# Fitting a nanobody to an archaeal Roadblock/LAMTOR2 protein

How can a binder grip a surface where greasy side chains, charged groups and exposed backbone lie side by side? Burying a hydrophobic patch can pay, but a polar group stripped of its water needs a new partner. This is the problem a nanobody (VHH) faces on our target, a Roadblock/LAMTOR2 domain-containing protein from Archaea. Every structure and binding effect here is computed, and none is measured.

Target: MSEVKEIKKARQNLKKTLRALVESDDNLLGALLVDSRPGMSAGMPLSSYIRDEESKVGPSGGRKDILGGTILEARDKIKRLSDKDRLNLGDLKRSMIEGKNGLSILIPLPEAEAILLIWGGKKTNVGFVYTVLRNLAEKISDLTMKAA

Starting nanobody: QVQLQESGGGLVQAGGSLRLSCAASGGISSSYAMGWFRQAPGKEREFVAASWLSGGITYYADSVRGRFTISRDNAKNTVYLEMNSLKPEDTAVYYCAAGQDFYPKGVVGDDDDFWGQGTQVTVSS

Modelled complex:
Amino acid sequence: MSEVKEIKKARQNLKKTLRALVESDDNLLGALLVDSRPGMSAGMPLSSYIRDEESKVGPSGGRKDILGGTILEARDKIKRLSDKDRLNLGDLKRSMIEGKNGLSILIPLPEAEAILLIWGGKKTNVGFVYTVLRNLAEKISDLTMKAA
Amino acid sequence: QVQLQESGGGLVQAGGSLRLSCAASGGISSSYAMGWFRQAPGKEREFVAASWLSGGITYYADSVRGRFTISRDNAKNTVYLEMNSLKPEDTAVYYCAAGQDFYPKGVVGDDDDFWGQGTQVTVSS
């Protein structure tokens, strides 16, 4: 059926796009897309690309499933700062967490009802990553809607 | 090569229970999830439940909230779906799946996913 083939193509393209995102900077280590629909599947990993190399940064043992709940909680708490009765920043577009060993960027994809998390080491070029995200976030959102 | 074999389906009255099993052979990466999808006649295949083998964290479709439980036996490379309080709308072919990516639409994957042949569950009113 042509719809089945379109879904499979979108899934393949989504995987390729996440890989291209991570590989756009040698210091990026992984990308994870999780379901953000309210309910029993909230936080479920949908797609990911994680480099096969040892690093202090990233989910221990490749356990991407442990991140989903935390991503949702972080999105909710950070979004509250954007509320009208706080900073009044409008809808959350993205948030960055910078730590001693590296960084992560959380990007809500509201049309796809998903959240993208990317992470990398401390030498990650944040400005360049934002430029790449500006070019790819809508594509990832569109592919996620078709794939999920 | 990984192969998945479902068992445990059958006919049951509404309100009853069934336990499905899915045995995996051929070795599955610890990064792979295992889970269940179902397809009723004339409908698209839909997600039911998933568990990541390495972490044991579980996810469910809202339609089975509180009634179904996914679990695993690591020694046997087997995952289970305990189905309680069954309803006629749960009637479907239930498929076991394994993969790194799980999507709410249960389209049969190409290269990265493994699927079983399916087991019929029929819930009579």

Numbering is sequential along each chain, rather than by an antibody scheme. All replacements are in the nanobody, and each mutant is made from and compared with the running best, initially the starting design.

## Tyr103→Thr

Tyr103, in CDR3, rests against the target's Arg11, Leu46 and Ala147. Does the threonine mutant hold on more tightly?

Prediction: Seemingly not; its grip loosens greatly. No reliable binding pose emerges. Threonine is probably too short to cover the surface the ring occupies.

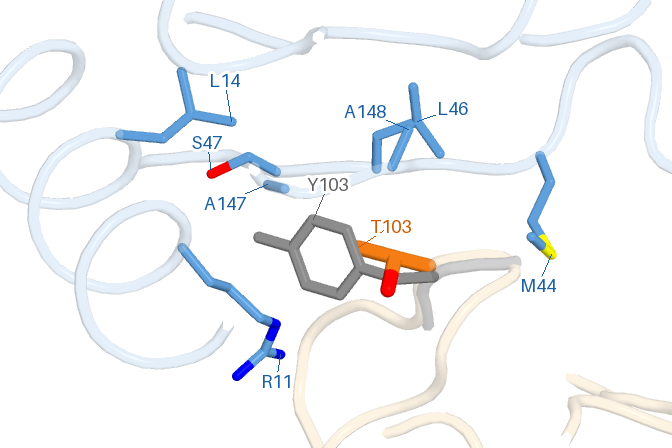
Tyr103→Thr near the target's Arg11, Leu46 and Ala147, with the old side chain gray, the new one orange and target residues blue. Throughout, dashed lines are the polar contacts of just the one model drawn; some don't hold up in repeat predictions, and the text doesn't count them.

## Tyr59→Ser

Tyr59, in CDR2, lies against the target's Ser41, Gly43, Met44 and Pro45 and hydrogen-bonds to the backbone of Gly43 and Asp65. How does serine affect binding?

Prediction: Very unfavourably. The model cannot place this mutant with confidence. Serine keeps a hydroxyl, but presumably lacks the ring's reach and packing surface.

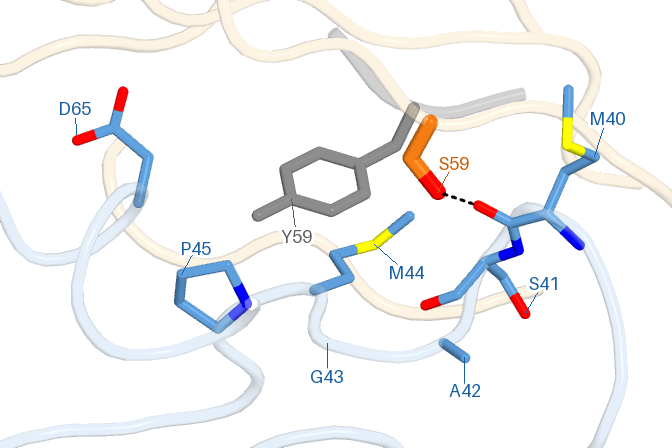
Tyr59→Ser beside the target's Gly43, Met44, Pro45 and Asp65.

## Asp101→Ile + Phe102→Asn

In CDR3, Asp101 forms a salt bridge with the target's Lys15 and touches Leu46 and Ser47, while Phe102 leans on Met44. Is replacing both beneficial?

Prediction: No, it is strongly detrimental. The complex has no dependable arrangement. Losing the charge, the ring or both could be responsible.

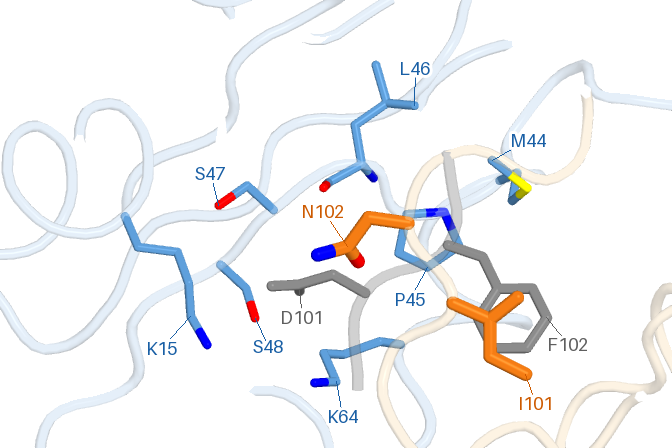
Asp101→Ile + Phe102→Asn near the target's Lys15, Met44 and Leu46.

## Ile57→Ser

Ile57, in CDR2, sits against the target's Asp65 and Ile66. Can I order the serine mutant without worrying about losing binding?

Prediction: Yes, binding should improve. Ser57 hydrogen-bonds with both the side chain and backbone of Asp65. A hydroxyl likely suits this acidic neighbour better than hydrocarbon does. This mutant becomes the running best.

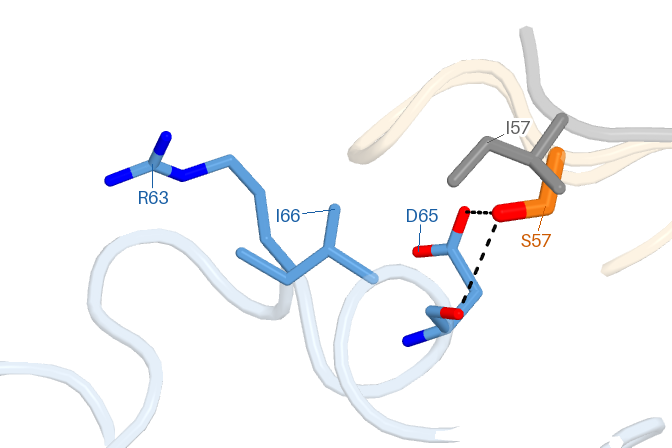
Ile57→Ser beside the target's Asp65 and Ile66.

## Ser31→Gln + Tyr103→Asp

Ser31, in CDR1, has no lasting target contact. Tyr103 now touches the target's Arg11, Leu46, Ala147 and Ala148 and hydrogen-bonds to Leu46's backbone. Does this pair tighten the grip?

Prediction: Seemingly not; it loosens drastically. No credible pose is found. A short, charged side chain in a largely nonpolar spot is the likelier culprit, though Gln31 is not tested alone.

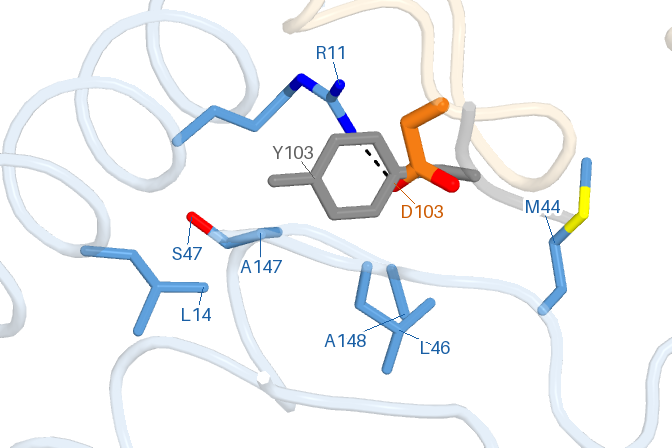
The Tyr103→Asp replacement near the target's Arg11, Leu46 and Ala147.

## Tyr103→Met

This replacement trades the same tyrosine, with its packing and its hydrogen bond to the target's Leu46, for a flexible chain. What is the effect?

Prediction: Favourable; binding improves. Met103 keeps the packing partners without the hydrogen bond, perhaps by moulding itself to them. Elsewhere, nanobody Ser31, Ser54 and Gln100 gain contacts with the target's Gly62, Gly61 and Lys64 respectively, while the Ser54 bond to target Asp65 and the Asp101 bridge to target Lys15 disappear. The gain may therefore not be purely local. Met103 joins Ser57 in the running best.

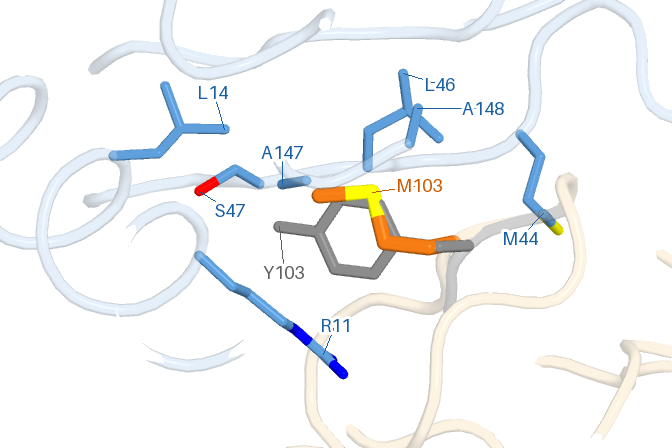
Tyr103→Met among the target's Arg11, Leu46, Ala147 and Ala148.

## Gly109→Pro

Gly109, in CDR3, only grazes the target's Lys8 and Arg11. Can proline be regarded as beneficial?

Prediction: No, it is inconsequential. Pro109 just brushes Lys8, and the loop apparently tolerates the stiffer residue. Glycine stays.

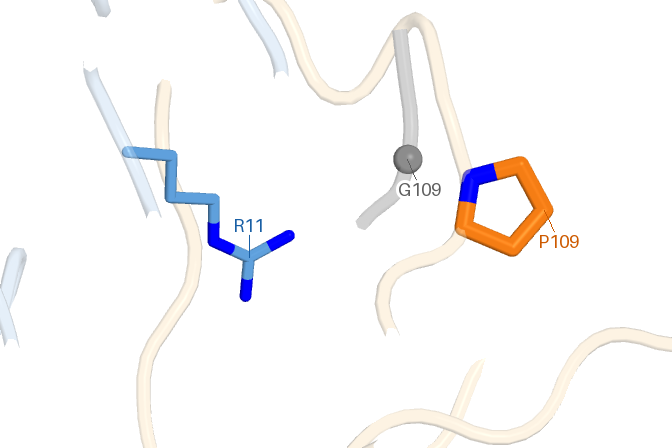
Gly109→Pro near the target's Arg11.

## Met103→Leu + Pro104→Glu

Met103 nestles against the target's Arg11, Leu46, Ala147 and Ala148, and Pro104 touches Arg37. Can I order this mutant without risking binding?

Prediction: No, binding likely drops steeply. Its placement on the target is uncertain. Branched leucine may fit poorly, or losing proline may unsettle the loop; the pair cannot separate these causes.

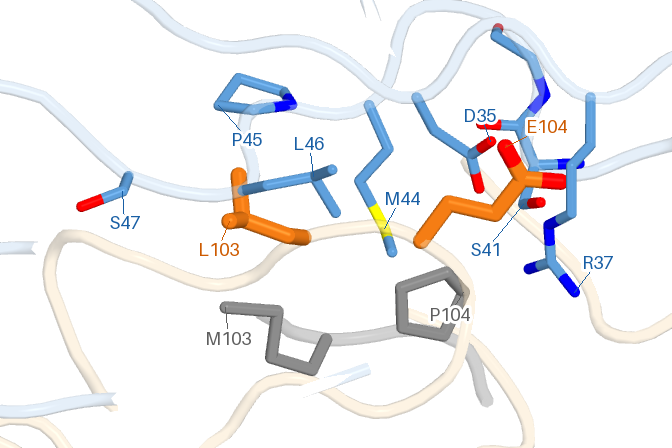
Met103→Leu + Pro104→Glu laid onto the earlier design's pose, near the target's Asp35, Arg37 and Leu46.

## Ser57→Thr

Ser57 hydrogen-bonds with the side chain and backbone of the target's Asp65. Does threonine hold on more tightly?

Prediction: Seemingly not; the grip stays similar. Thr57 loses the bond to Asp65's backbone but keeps those to its side chain, suggesting that the shared hydroxyl is what counts. Serine stays.

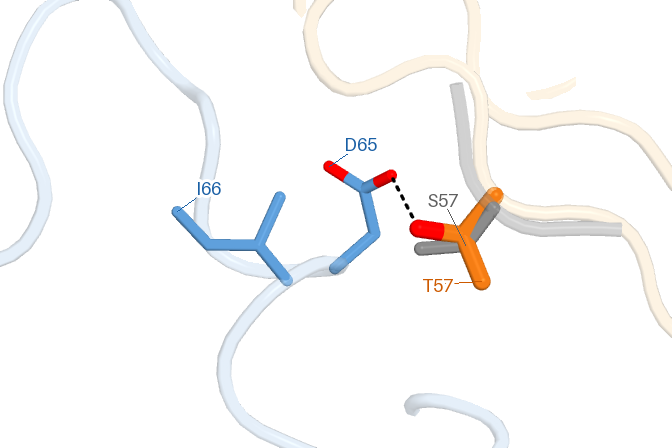
Ser57→Thr beside the target's Asp65 and Ile66.

## Phe102→Gly

Phe102 lies on the target's Met44 and makes a backbone-to-backbone hydrogen bond with Pro45. What does glycine do to binding?

Prediction: Binding suffers badly. Gly102 only skims the target, and nanobody Ser31 and Ser54 lose contacts despite new ones from Asp62 and Asp101. The ring probably both covers Met44 and steadies the loop.

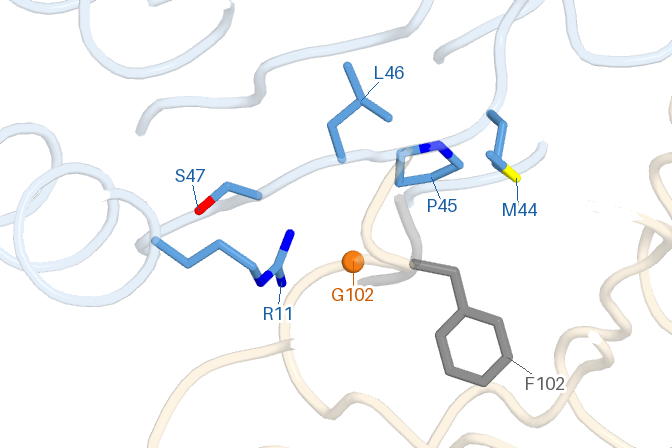
Phe102→Gly near the target's Met44, Pro45 and Leu46.

## Asp101→Phe

Asp101 now forms a salt bridge with the target's Lys64, hydrogen-bonds with Ser48 and Arg11, and touches Pro45, Leu46 and Ser47. Does phenylalanine help engage the target?

Prediction: No, it is highly detrimental. Phe101 keeps only a faint contact with Arg11, and nanobody Gln100 lets go of the target's Lys64. A bulky ring seems unable to replace a compact carboxylate among these polar partners.

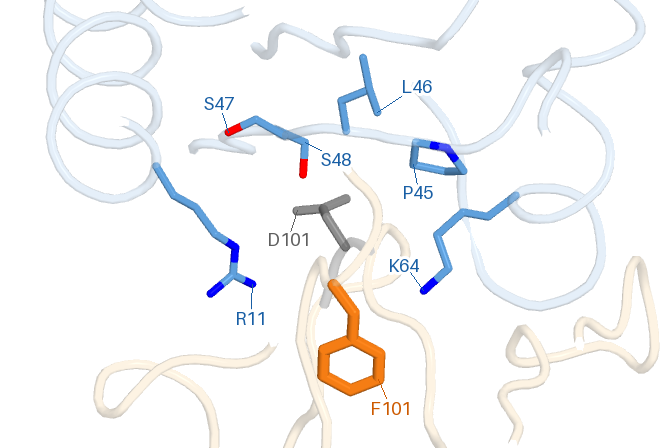
Asp101→Phe near the target's Arg11, Ser48 and Lys64.

## Gly56→Asp

Gly56, in CDR2, hydrogen-bonds through its backbone to the target's Asp65. Is aspartate safe to order?

Prediction: No, binding likely falls sharply. Asp56 hardly meets Asp65, and neighbouring Ser57 loses its own backbone bond to it. Charge repulsion is a plausible cause, as is strain in a turn suited to glycine.

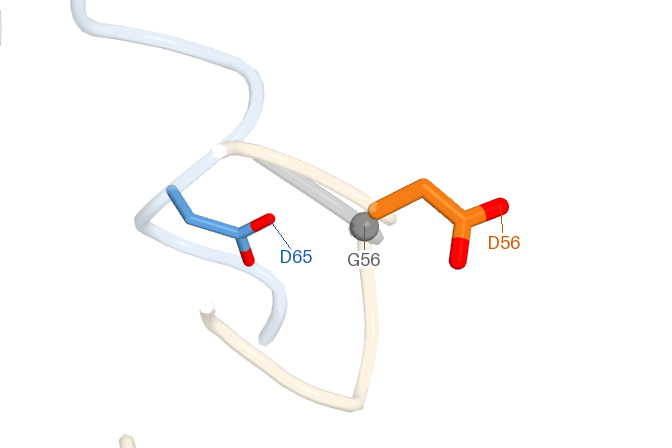
Gly56→Asp beside the target's Asp65.

## Met103→Trp + Val107→Gly

Met103 contacts the target's Arg11, Leu46, Ala147 and Ala148, while Val107 only brushes Ile7. Does this mutant grip more tightly?

Prediction: Seemingly yes. Trp103 keeps those partners, reaches the target's Leu14 and Thr144, and hydrogen-bonds to Leu46's backbone. Gly107 makes no lasting contact. Fuller packing is an attractive explanation, but glycine may help the loop adjust, and nanobody Glu44 also moves away from the target's like-charged Glu3. Both replacements enter the running best.

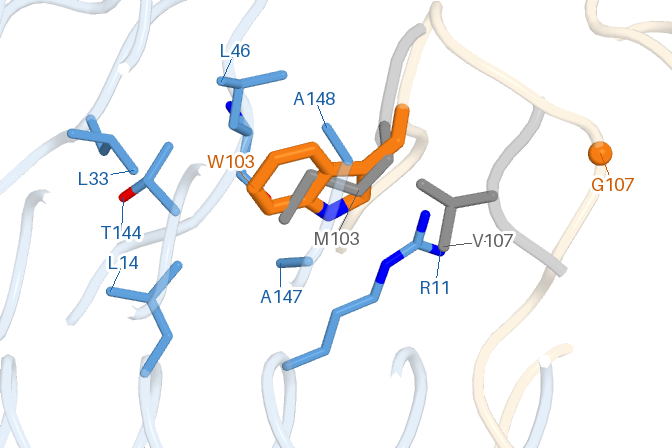
Met103→Trp + Val107→Gly near the target's Arg11, Leu14, Leu46 and Thr144.

## Ile28→Leu

Ile28, in CDR1, makes no persistent contact with the target. How does leucine affect binding?

Prediction: The effect is neutral. Leu28 also stays clear of the target, which probably explains the indifference. Isoleucine stays.

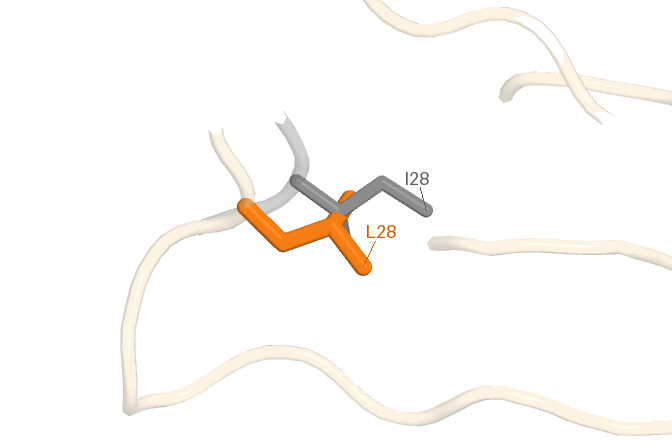
Ile28→Leu, with no target residue close enough to be drawn.

## Trp103→Phe + Lys105→Tyr

Trp103 touches the target's Arg11, Leu14, Leu46, Thr144, Ala147 and Ala148 and bonds to Leu46's backbone. Lys105 lies against the target's Arg37 and Ala148 and forms a salt bridge with Glu113. Is this pair beneficial?

Prediction: No, it makes little difference. Phe103 keeps the packing without the hydrogen bond, and Tyr105 trades the salt bridge for a hydrogen bond to the target's Asp35. Each may be tolerated, or their effects may cancel. Neither is carried forward.

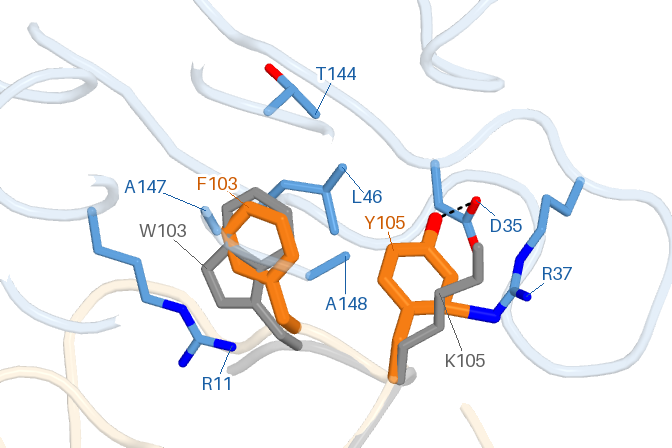
Trp103→Phe + Lys105→Tyr near the target's Asp35, Arg37, Leu46 and Ala148.

## Val108→Phe

Val108, in CDR3, fits against the target's Val4, Ile7 and Lys8, and its backbone hydrogen-bonds to Arg11. Can I order phenylalanine without losing binding?

Prediction: No, binding likely drops substantially. Phe108 loses Ile7 but keeps the other contacts. The ring may be too bulky against this helix, though the contacts alone do not explain so large a fall.

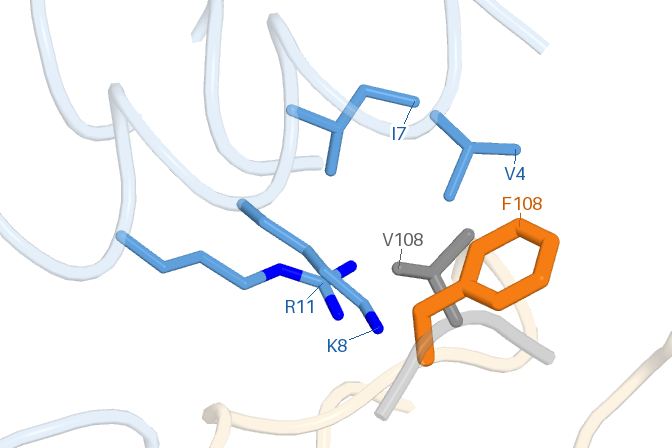
Val108→Phe beside the target's Val4, Ile7, Lys8 and Arg11.

## The resulting design

The best design overall carries Ile57→Ser + Tyr103→Trp + Val107→Gly. It is predicted to bind far better than the start, with a confidently modelled interface.

Final nanobody: QVQLQESGGGLVQAGGSLRLSCAASGGISSSYAMGWFRQAPGKEREFVAASWLSGGSTYYADSVRGRFTISRDNAKNTVYLEMNSLKPEDTAVYYCAAGQDFWPKGGVGDDDDFWGQGTQVTVSS

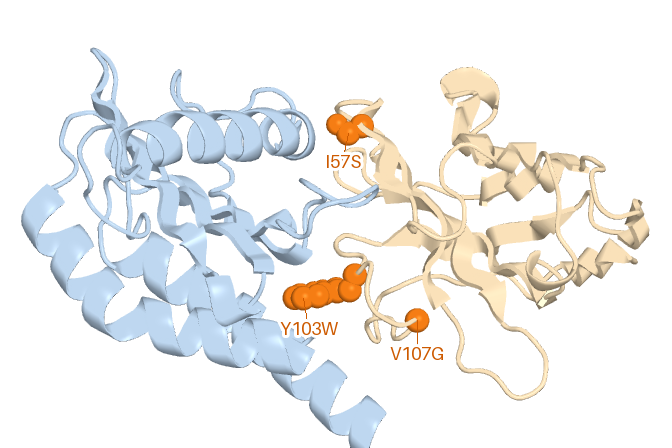
The final complex, with the target pale blue, the nanobody pale orange and side chains that differ from the start as orange spheres.

## What this target wants

The predictions favor a large, mostly nonpolar side chain at nanobody position 103, facing the target's Arg11, Leu14, Leu46 and C-terminal residues. Methionine improves on tyrosine, and tryptophan does better still alongside Gly107, while phenylalanine matches it alongside Tyr105. Threonine fares poorly, as do aspartate and leucine in their paired mutants.

Around the target's Asp65, the predictions favor glycine at nanobody position 56 and a small hydroxyl side chain at 57. Near the target's Met44 and Pro45, they favor keeping nanobody Tyr59 and Phe102, although the latter makes no steady contact in the final model. Nanobody Phe47, Trp52, Tyr60 and Pro104 also line the target's Met40 to Leu46 stretch, and Asp110 and Asp111 pair with its Lys15 and Lys8, but none of these is tested alone.

Nanobody positions 28 and 109 tolerate the replacements tried. The changes to avoid, by these predictions, are shrinking the rings at 59 and 102, placing an acid at 56, and putting bulky hydrophobic groups in place of Asp101 or Val108.